# An antibody Fv against a bacterial DUF2188 domain-containing protein

Target, a bacterial DUF2188 domain-containing protein: MVSDAVELFVLRNGDRWTVMSDGIVRGRFDYKIDAEEAAIRMAKGARAKGRPSGVMSPDGGSQMRQVWPN

Starting Fv, numbered sequentially along each chain: VH: QVQLQESGPGLVKPSETLSLTCAVSGYSISRMLFAGWIRQPPGKGLEWIGSILLTGSTYYNPSLKSRVTISVDTSKNQFSLKLSSVTAADTAVYYCAGQGEDNPFVINWGQGTLVTVSS VL: QSVLTQPPSVSAAPGQKVTISCSGSSSNIGRFVISWYQQLPGTAPKLLIYDNNKRPSGIPDRFSGSKSGTSATLGITGLQTGDEADYYCGTLNLIVPGVFGGGTKLEIK

Here is the predicted structure of the unmutated complex.
Amino acid sequence: MVSDAVELFVLRNGDRWTVMSDGIVRGRFDYKIDAEEAAIRMAKGARAKGRPSGVMSPDGGSQMRQVWPN
Amino acid sequence: QVQLQESGPGLVKPSETLSLTCAVSGYSISRMLFAGWIRQPPGKGLEWIGSILLTGSTYYNPSLKSRVTISVDTSKNQFSLKLSSVTAADTAVYYCAGQGEDNPFVINWGQGTLVTVSS
Amino acid sequence: QSVLTQPPSVSAAPGQKVTISCSGSSSNIGRFVISWYQQLPGTAPKLLIYDNNKRPSGIPDRFSGSKSGTSATLGITGLQTGDEADYYCGTLNLIVPGVFGGGTKLEIK
Repeated sequence: MVSDAVELFVLRNGDRWTVMSDGIVRGRFDYKIDAEEAAIRMAKGARAKGRPSGVMSPDGGSQMRQVWPN
Repeated sequence: QVQLQESGPGLVKPSETLSLTCAVSGYSISRMLFAGWIRQPPGKGLEWIGSILLTGSTYYNPSLKSRVTISVDTSKNQFSLKLSSVTAADTAVYYCAGQGEDNPFVINWGQGTLVTVSS
Repeated sequence: QSVLTQPPSVSAAPGQKVTISCSGSSSNIGRFVISWYQQLPGTAPKLLIYDNNKRPSGIPDRFSGSKSGTSATLGITGLQTGDEADYYCGTLNLIVPGVFGGGTKLEIK
């Protein structure tokens, strides 16, 4: 079964952080590092199931960058 | 403070392509997670047309998908809409919208521009 | 495919409260976060509520949002004549509303 790539976004939401893919909230976190770790775990899980995946997260200047795979 | 401003012809002939540009000021479009277009026929409700994400992924309203192209020009800090093969049913106020704050869930809208499709 | 259903209109007197419903399905409201927009006559829509129940800066707390199952609700208390507007719910698909409700006209008597 061919599947679409999984793009996971680490997004700031007020004082908290949200992991989102395909418009669906996958998790909410107090800290960016925790959101990134969770998103990477989800991306690795998607690759184990044969779907390409990656994680986008803002840098210190708020531009989104691919943080996994690096 | 971010501002979005639509521009383009106010009158388009049937069967031609409607082409609009959204100029973004006060914020770099290369930092926008989301940019998109919404329209509103006179006296009617809002209809999402489509969106483009900073990854280049596009999402289009299925009812319009075959006729819509959304693109970004980062060098001009603008994004655009092309809607092909227009008819009178495409007459509407067209709004651009997008992220312009650190919170990606907060959406900013342009003021809107009326496009009339008429012979 | 997805349809978000709102009542066409609601009305109330100044100082009262109203709720505006947005009914959908498991494939839209059940999956996506919900936003609410206010459109004053002759103006562009303005974001009132994002992420189901959060207010952007500048939106007073008499506006509230909630989501349960396949339904979302906008609450407005302490109604003022300036609240007379059209109100739309919408789903968010990766920071974008993918579909809007048909809109609800709030009339202040």

All structures here are computer models, and every effect on binding is predicted from them rather than measured.

## CDR-H3 and nearby VL positions

The first variant combines VH R31Y, VH F105S and VL N93K. VH F105 rests on target L11, N13 and M20, while VH R31 grazes the target's G61–Q63 loop and VL N93 brushes target D22. The modelled interaction gets weaker, so the starting design remains the reference. The variant has no reliable pose. Losing the ring's nonpolar surface is a plausible cost, but the mutations cannot be separated.

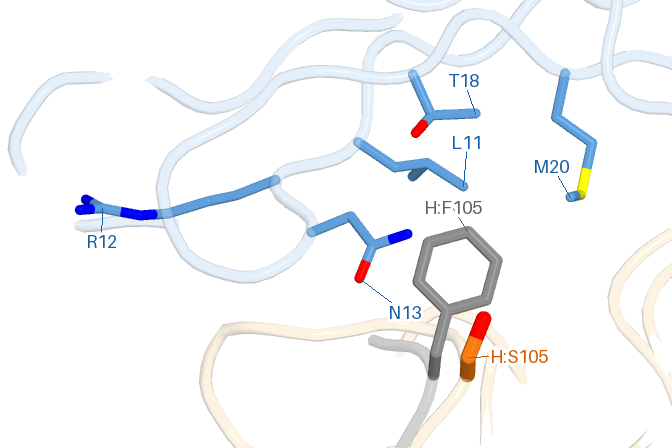
VH F105S overlaid on the reference pose near target L11, N13 and M20, with the old side chain gray, the new one orange and target residues blue. Throughout, dashed lines are the polar contacts of just the one model drawn; the text goes by what most predictions agree on, which may be fewer bonds.

VH F105L, on its own, replaces that ring over target L11, N13 and M20 with a smaller, branched hydrocarbon. It is a poorer predicted binder and is dropped. Its placement is uncertain, though leucine may cover too little of the patch in this background.

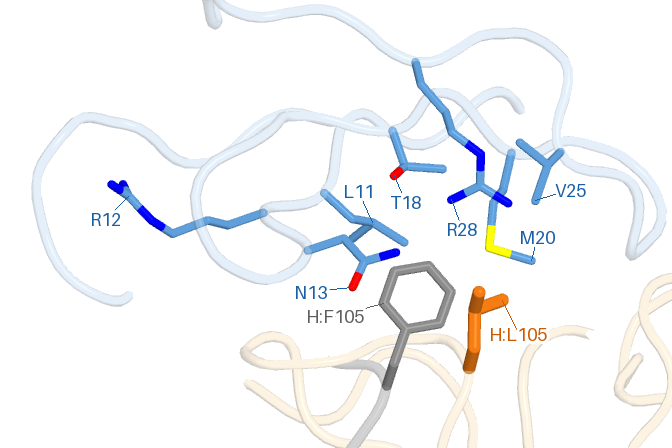
VH F105L beside target L11, N13 and M20.

VL Y50Q changes a framework tyrosine that only skims target N13. The result is a predicted loss, with no dependable pose. So faint a contact does not explain it, although the ring might support neighbouring loops.

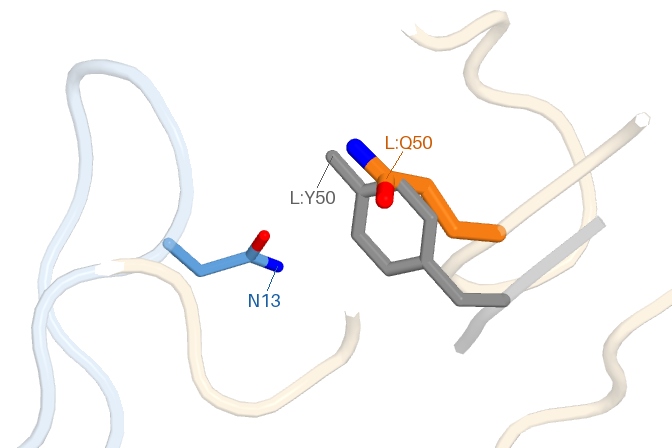
VL Y50Q beside target N13.

VH F105W puts a larger ring where phenylalanine meets target L11, N13 and M20. It comes out behind in the prediction, and the model cannot settle on a binding mode. With both smaller and larger residues losing, shape seems to matter more than bulk in the starting arrangement.

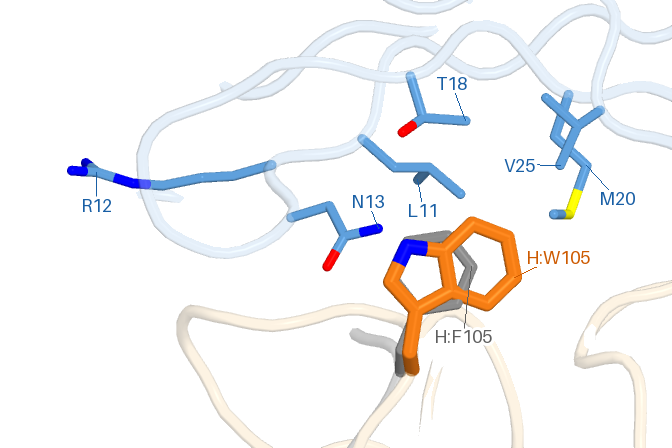
VH F105W overlaid on the reference pose near target L11, N13 and M20.

VH F105M offers the same patch a flexible side chain, and comes with VL F32N, which removes a ring lying on target G23 and I24. The pair is predicted to be damaging and is not kept. The new contacts are unresolved, and giving up either aromatic surface could be responsible.

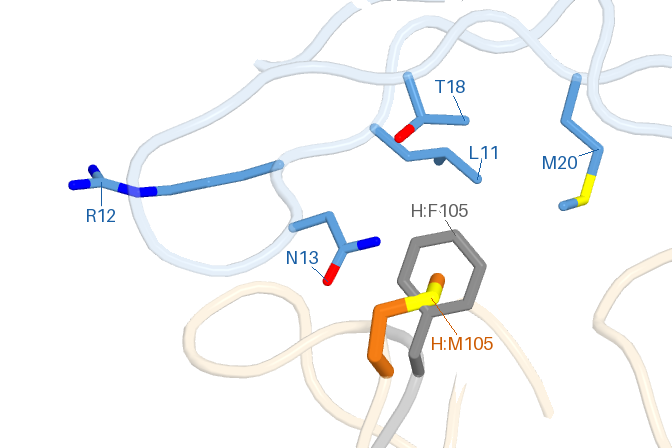
VH F105M overlaid on the reference pose near target L11, N13 and M20.

VH E101V replaces a CDR-H3 glutamate that has no consistent contact with the target. The modelled interaction gets stronger, and this variant becomes the reference. Valine only grazes target S62, which hardly accounts for the gain. Removing an unpaired charge, costly to strip of water, may be what helps.

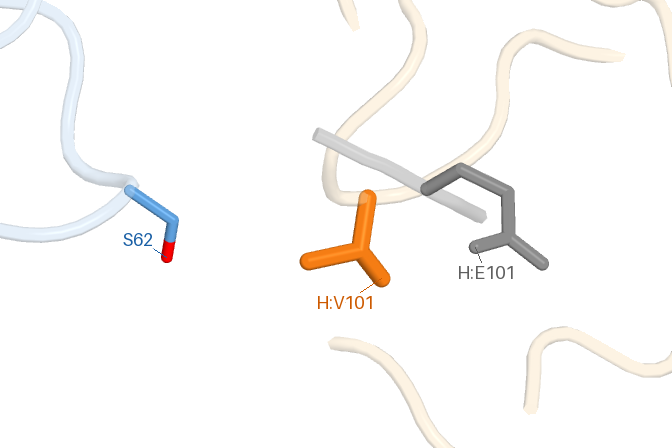
VH E101V beside target S62.

## CDR-H2 and CDR-L2

VH Y59L replaces a tyrosine that leans on target V2, near the N terminus. The predicted loss is large, and the reference stands. No trustworthy pose emerges. Leucine remains hydrophobic, so the ring's reach or its hydroxyl is probably what is missed.

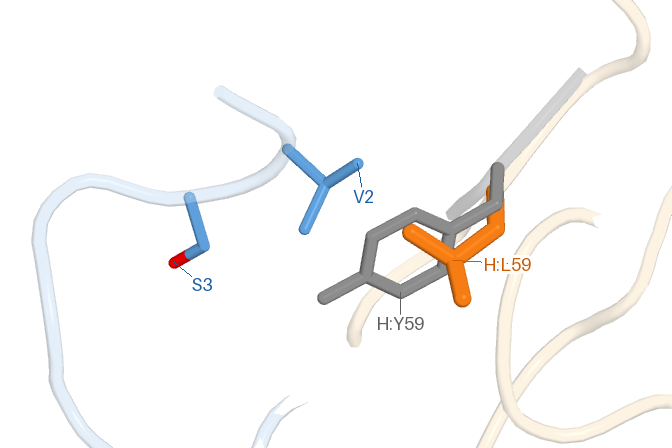
VH Y59L overlaid on the reference pose near target V2 and S3.

VH S57N enlarges a serine that lightly touches target E7 in the reference. This variant is a poorer predicted binder and is set aside. Its geometry is uncertain, but the longer amide may fit badly beside the glutamate.

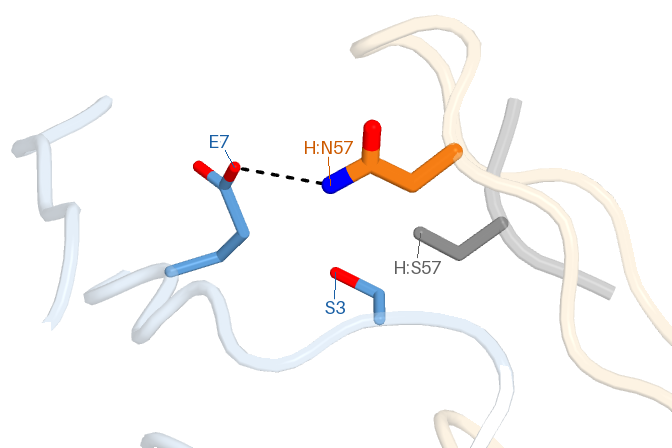
VH S57N beside target S3 and E7.

VL D51N neutralizes an aspartate that hydrogen-bonds to target N13 and forms a salt bridge with target R28. It falls far behind in the prediction and is discarded. Although the pose is unresolved, the two side chains are nearly the same shape, which points to the charge. Asparagine cannot form the salt bridge or offset VL K54, another positive residue near target R28.

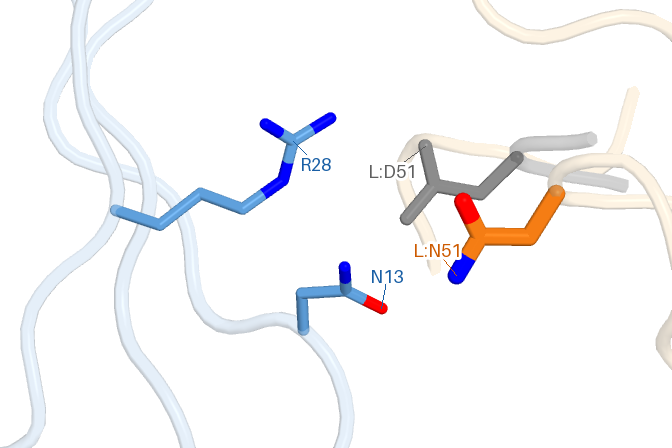
VL D51N beside target N13 and R28.

## The strands around target E7, F9 and L11

VH L53S is paired with VH F105L. In the reference, VH L53 just reaches target E7, and VH F105 covers target L11, N13, T18 and M20. The pair is predicted to be advantageous, and both mutations enter the reference.

The pose shifts. VH S53 still only brushes target E7, and VH L105 lies against target N13. VH V101 now packs against target L11 and VH P104 against target N13, while VH L33 leaves target L11 and VL D51 loses its hydrogen bond to target N13. Since VH F105L lost on its own in the starting design, its value may depend on the residues at VH 53 and 101, or the serine may outweigh its cost.

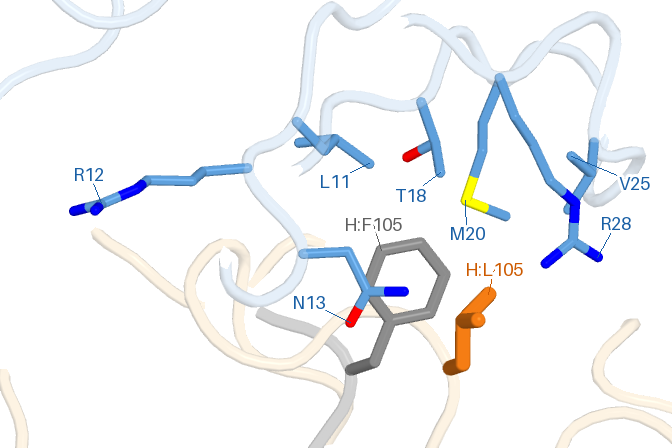
VH F105L beside target L11, N13, T18 and M20.

VH L33F enlarges a CDR-H1 leucine that now rests on target F9. It yields a predicted gain and is carried forward. The phenylalanine spans target F9 and L11, probably filling out this hydrophobic surface. Around it, VH F34 reaches target F9, VH L54 reaches target M56, and VH S53 hydrogen-bonds to target E7. In exchange, VH T55 leaves target F9 and VH L105 leaves target N13.

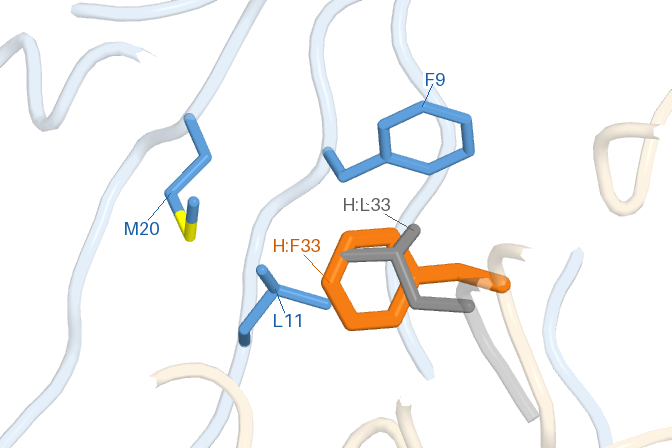
VH L33F beside target F9, L11 and M20.

The next variant carries VH F33Y, VH S53L and VL F32G. The original residues respectively cover target F9 and L11, hydrogen-bond to target E7, and lie on target G23 and I24. The modelled interaction gets much weaker, and none is kept.

VH Y33 retains the ring's contacts, but VH L53 trades the hydrogen bond for packing against target F9, which VH L54 and T55 also reach as VH F34 leaves it. VL G32 has no steady contact, and VL R31 loses target I24. Either the missing hydrogen bond or the uncovered G23–I24 patch could underlie the loss.

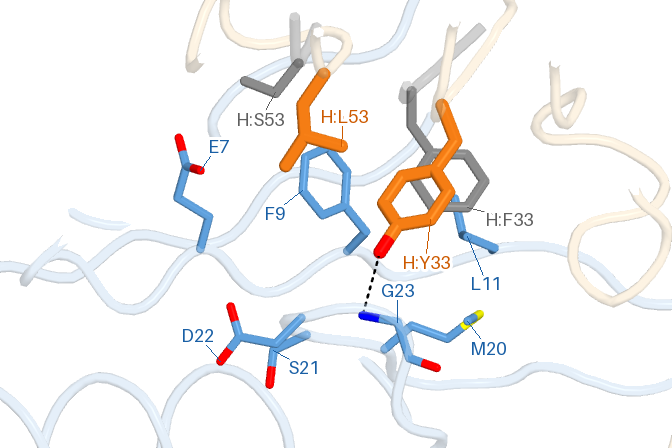
VH F33Y and VH S53L near target E7, F9, L11 and M20.

VH S53G, VH L54I and VL F32Y change the serine bonded to target E7, the leucine on target M56 and M64, and the ring on target G23 and I24. This is a far poorer predicted binder, leaving the reference unchanged. VH G53 makes no steady contact, and VH I54 exchanges target M56 for F9 while keeping M64. VL Y32 preserves its packing, though VL V33 loses target V25. The serine's hydroxyl is again a suspect, without being isolated.

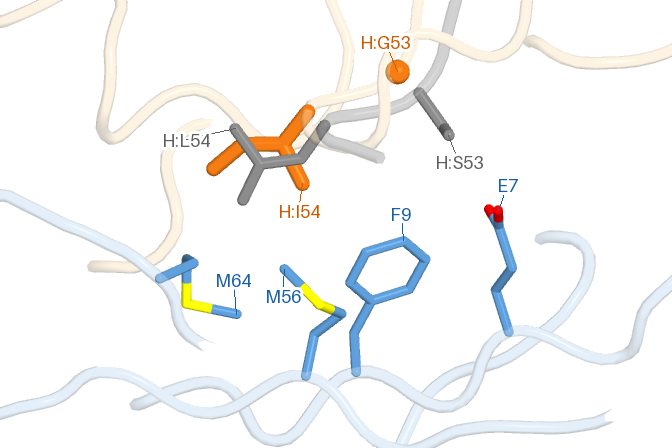
VH L54I and VH S53G near target E7, F9, M56 and M64.

VH S53R, alone, swaps the serine that hydrogen-bonds to target E7 for a long, positive side chain. It is predicted to be severely damaging and is dropped. Arginine does form a salt bridge with target E7, and packs against it and target F9. However, VH Y59 loses its own hydrogen bond to target E7, VH F34 loses target F9, and VH L54 loses target M56. The site apparently suits a small donor that leaves room for its neighbours, and complementary charge does not make up for disturbing them.

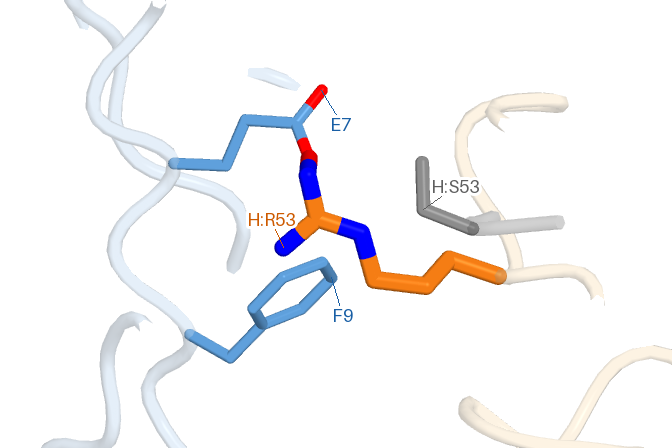
VH S53R beside target E7 and F9.

VH L54F, VH L105F and VL F32N come together. VH L54 sits on target M56 and M64, VH L105 on target M20, and VL F32 on target G23 and I24. The variant comes out far behind in the prediction and is not adopted.

In a shifted pose, VH F54 spreads over target E7, G54–M56 and Q66, and VH F105 covers target L11 and M20. VL N32 only grazes target D22 and G23. VH F34 loses target F9, VH T55 loses target M56, and a backbone hydrogen bond between VH V101 and target R12 disappears. The new rings seem to gain surface at the expense of the overall fit, though the loss of the VL ring could matter as much.

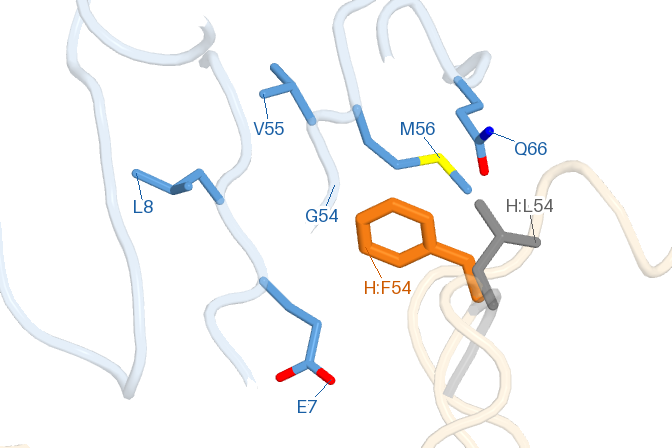
VH L54F near target E7, G54, V55, M56 and Q66, with the reference overlaid on the variant's pose.

## The interface rim and CDR-H3

VL R31G removes an arginine that lies against target I24 but also sits near the like charge of target R26. The modelled interaction gets weaker, so arginine stays. Glycine hardly reaches target I24. Elsewhere, VH L54 loses target M56, and VH L105 moves from target M20 to N13 as VH F33 picks up M20. The arginine's packing may be worth more than the repulsion costs, and glycine may also loosen the loop.

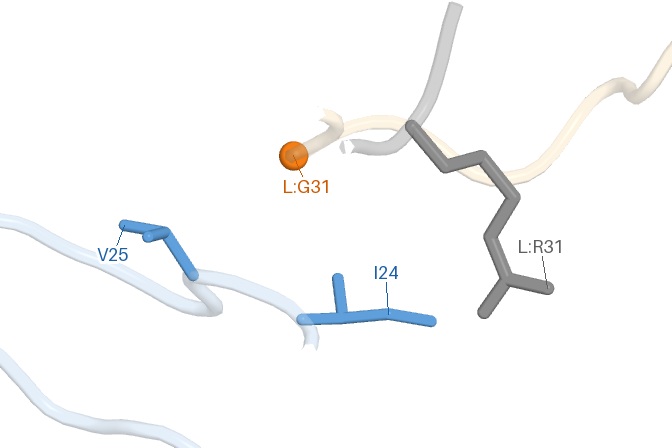
VL R31G near target I24 and V25, with the reference overlaid on the variant's pose.

VH M32L, VH A35S and VL N52D alter residues that have no steady contact with the target. The combination is a better predicted binder and becomes the reference. The new residues make no steady contact either, while VH V101 loses its backbone hydrogen bond to target R12 and VH P104 stops packing against that arginine. Contacts therefore do not explain the gain. Loop support or added negative charge in CDR-L2 might contribute, but no single mutation can be credited.

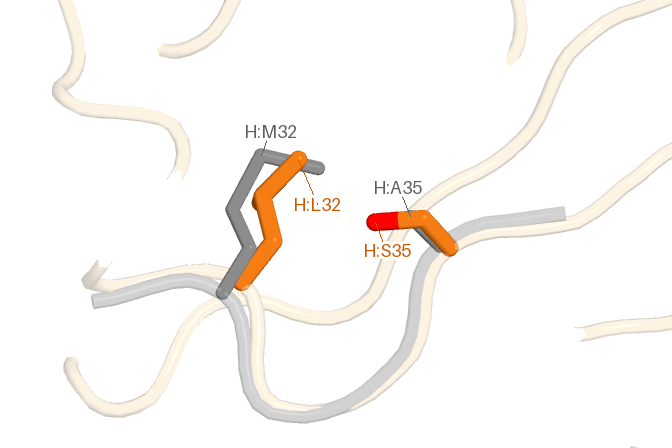
VH M32L and VH A35S, with no target residue close enough to be drawn.

VH Q99R, VH V101Y and VL N93D replace a glutamine that brushes target M20, a valine packed against target L11 and M64, and an asparagine that skims target D22 and G23. The predicted loss is large, and the reference is retained. The model finds no convincing pose. Crowding in CDR-H3 and a new negative charge near target D22 are both possible causes.

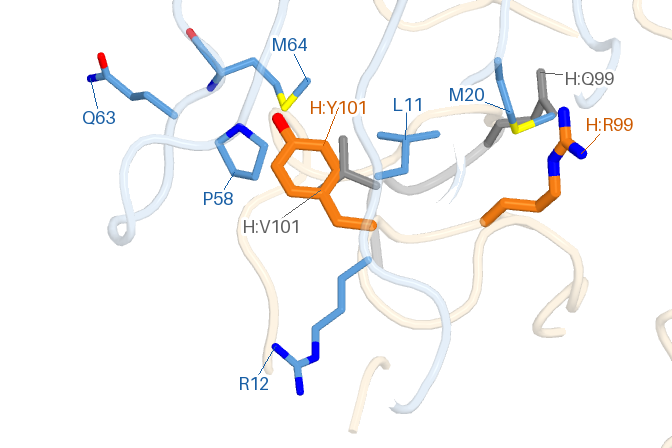
VH V101Y and VH Q99R near target L11, M20 and M64.

## The interface as a whole

The best design carries VH M32L, L33F, A35S, L53S, E101V and F105L, together with VL N52D. It is a far better predicted binder than the start, and its interface is modelled with confidence.

Final sequence: VH: QVQLQESGPGLVKPSETLSLTCAVSGYSISRLFFSGWIRQPPGKGLEWIGSISLTGSTYYNPSLKSRVTISVDTSKNQFSLKLSSVTAADTAVYYCAGQGVDNPLVINWGQGTLVTVSS VL: QSVLTQPPSVSAAPGQKVTISCSGSSSNIGRFVISWYQQLPGTAPKLLIYDDNKRPSGIPDRFSGSKSGTSATLGITGLQTGDEADYYCGTLNLIVPGVFGGGTKLEIK

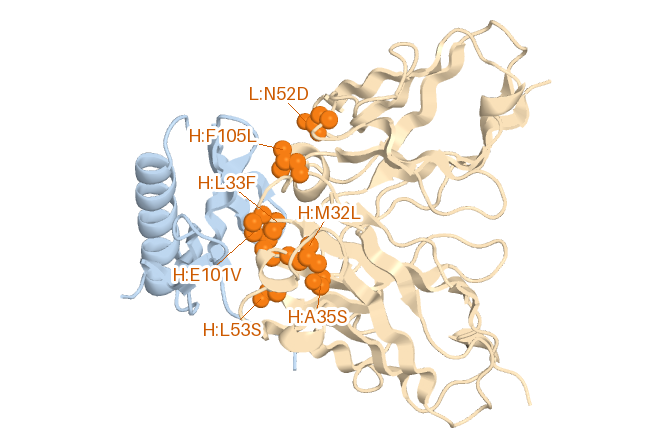
The final complex, with the target pale blue, the binder pale orange and side chains that differ from the start as orange spheres.

The predictions favor nonpolar cover for the target's exposed strands. VH F33 and F34 meet target F9, and VH F33, V101 and P104 meet target L11. VH L54 and V101 reach target M64, while VH L105 and VL L92 cover target M20. The preferred size at VH 105 appears to depend on the surrounding residues.

At target E7, the models favor hydroxyl donors, supplied by VH S53, T55 and Y59. At target R28, they favor the negative charge of VL D51. Target G23 and I24 sit under the ring of VL F32, with VL R31 also on I24, although the ring is never tested alone.

The predictions argue against a bulky residue at VH 53, a neutral one at VL 51 and a return to glutamate at VH 101. They also disfavor trimming VH Y59, VL R31 or VL Y50, or enlarging VH S57 to asparagine. Above all, they favor mutations that fit with the neighbouring contacts, since even a new salt bridge can accompany a large predicted loss.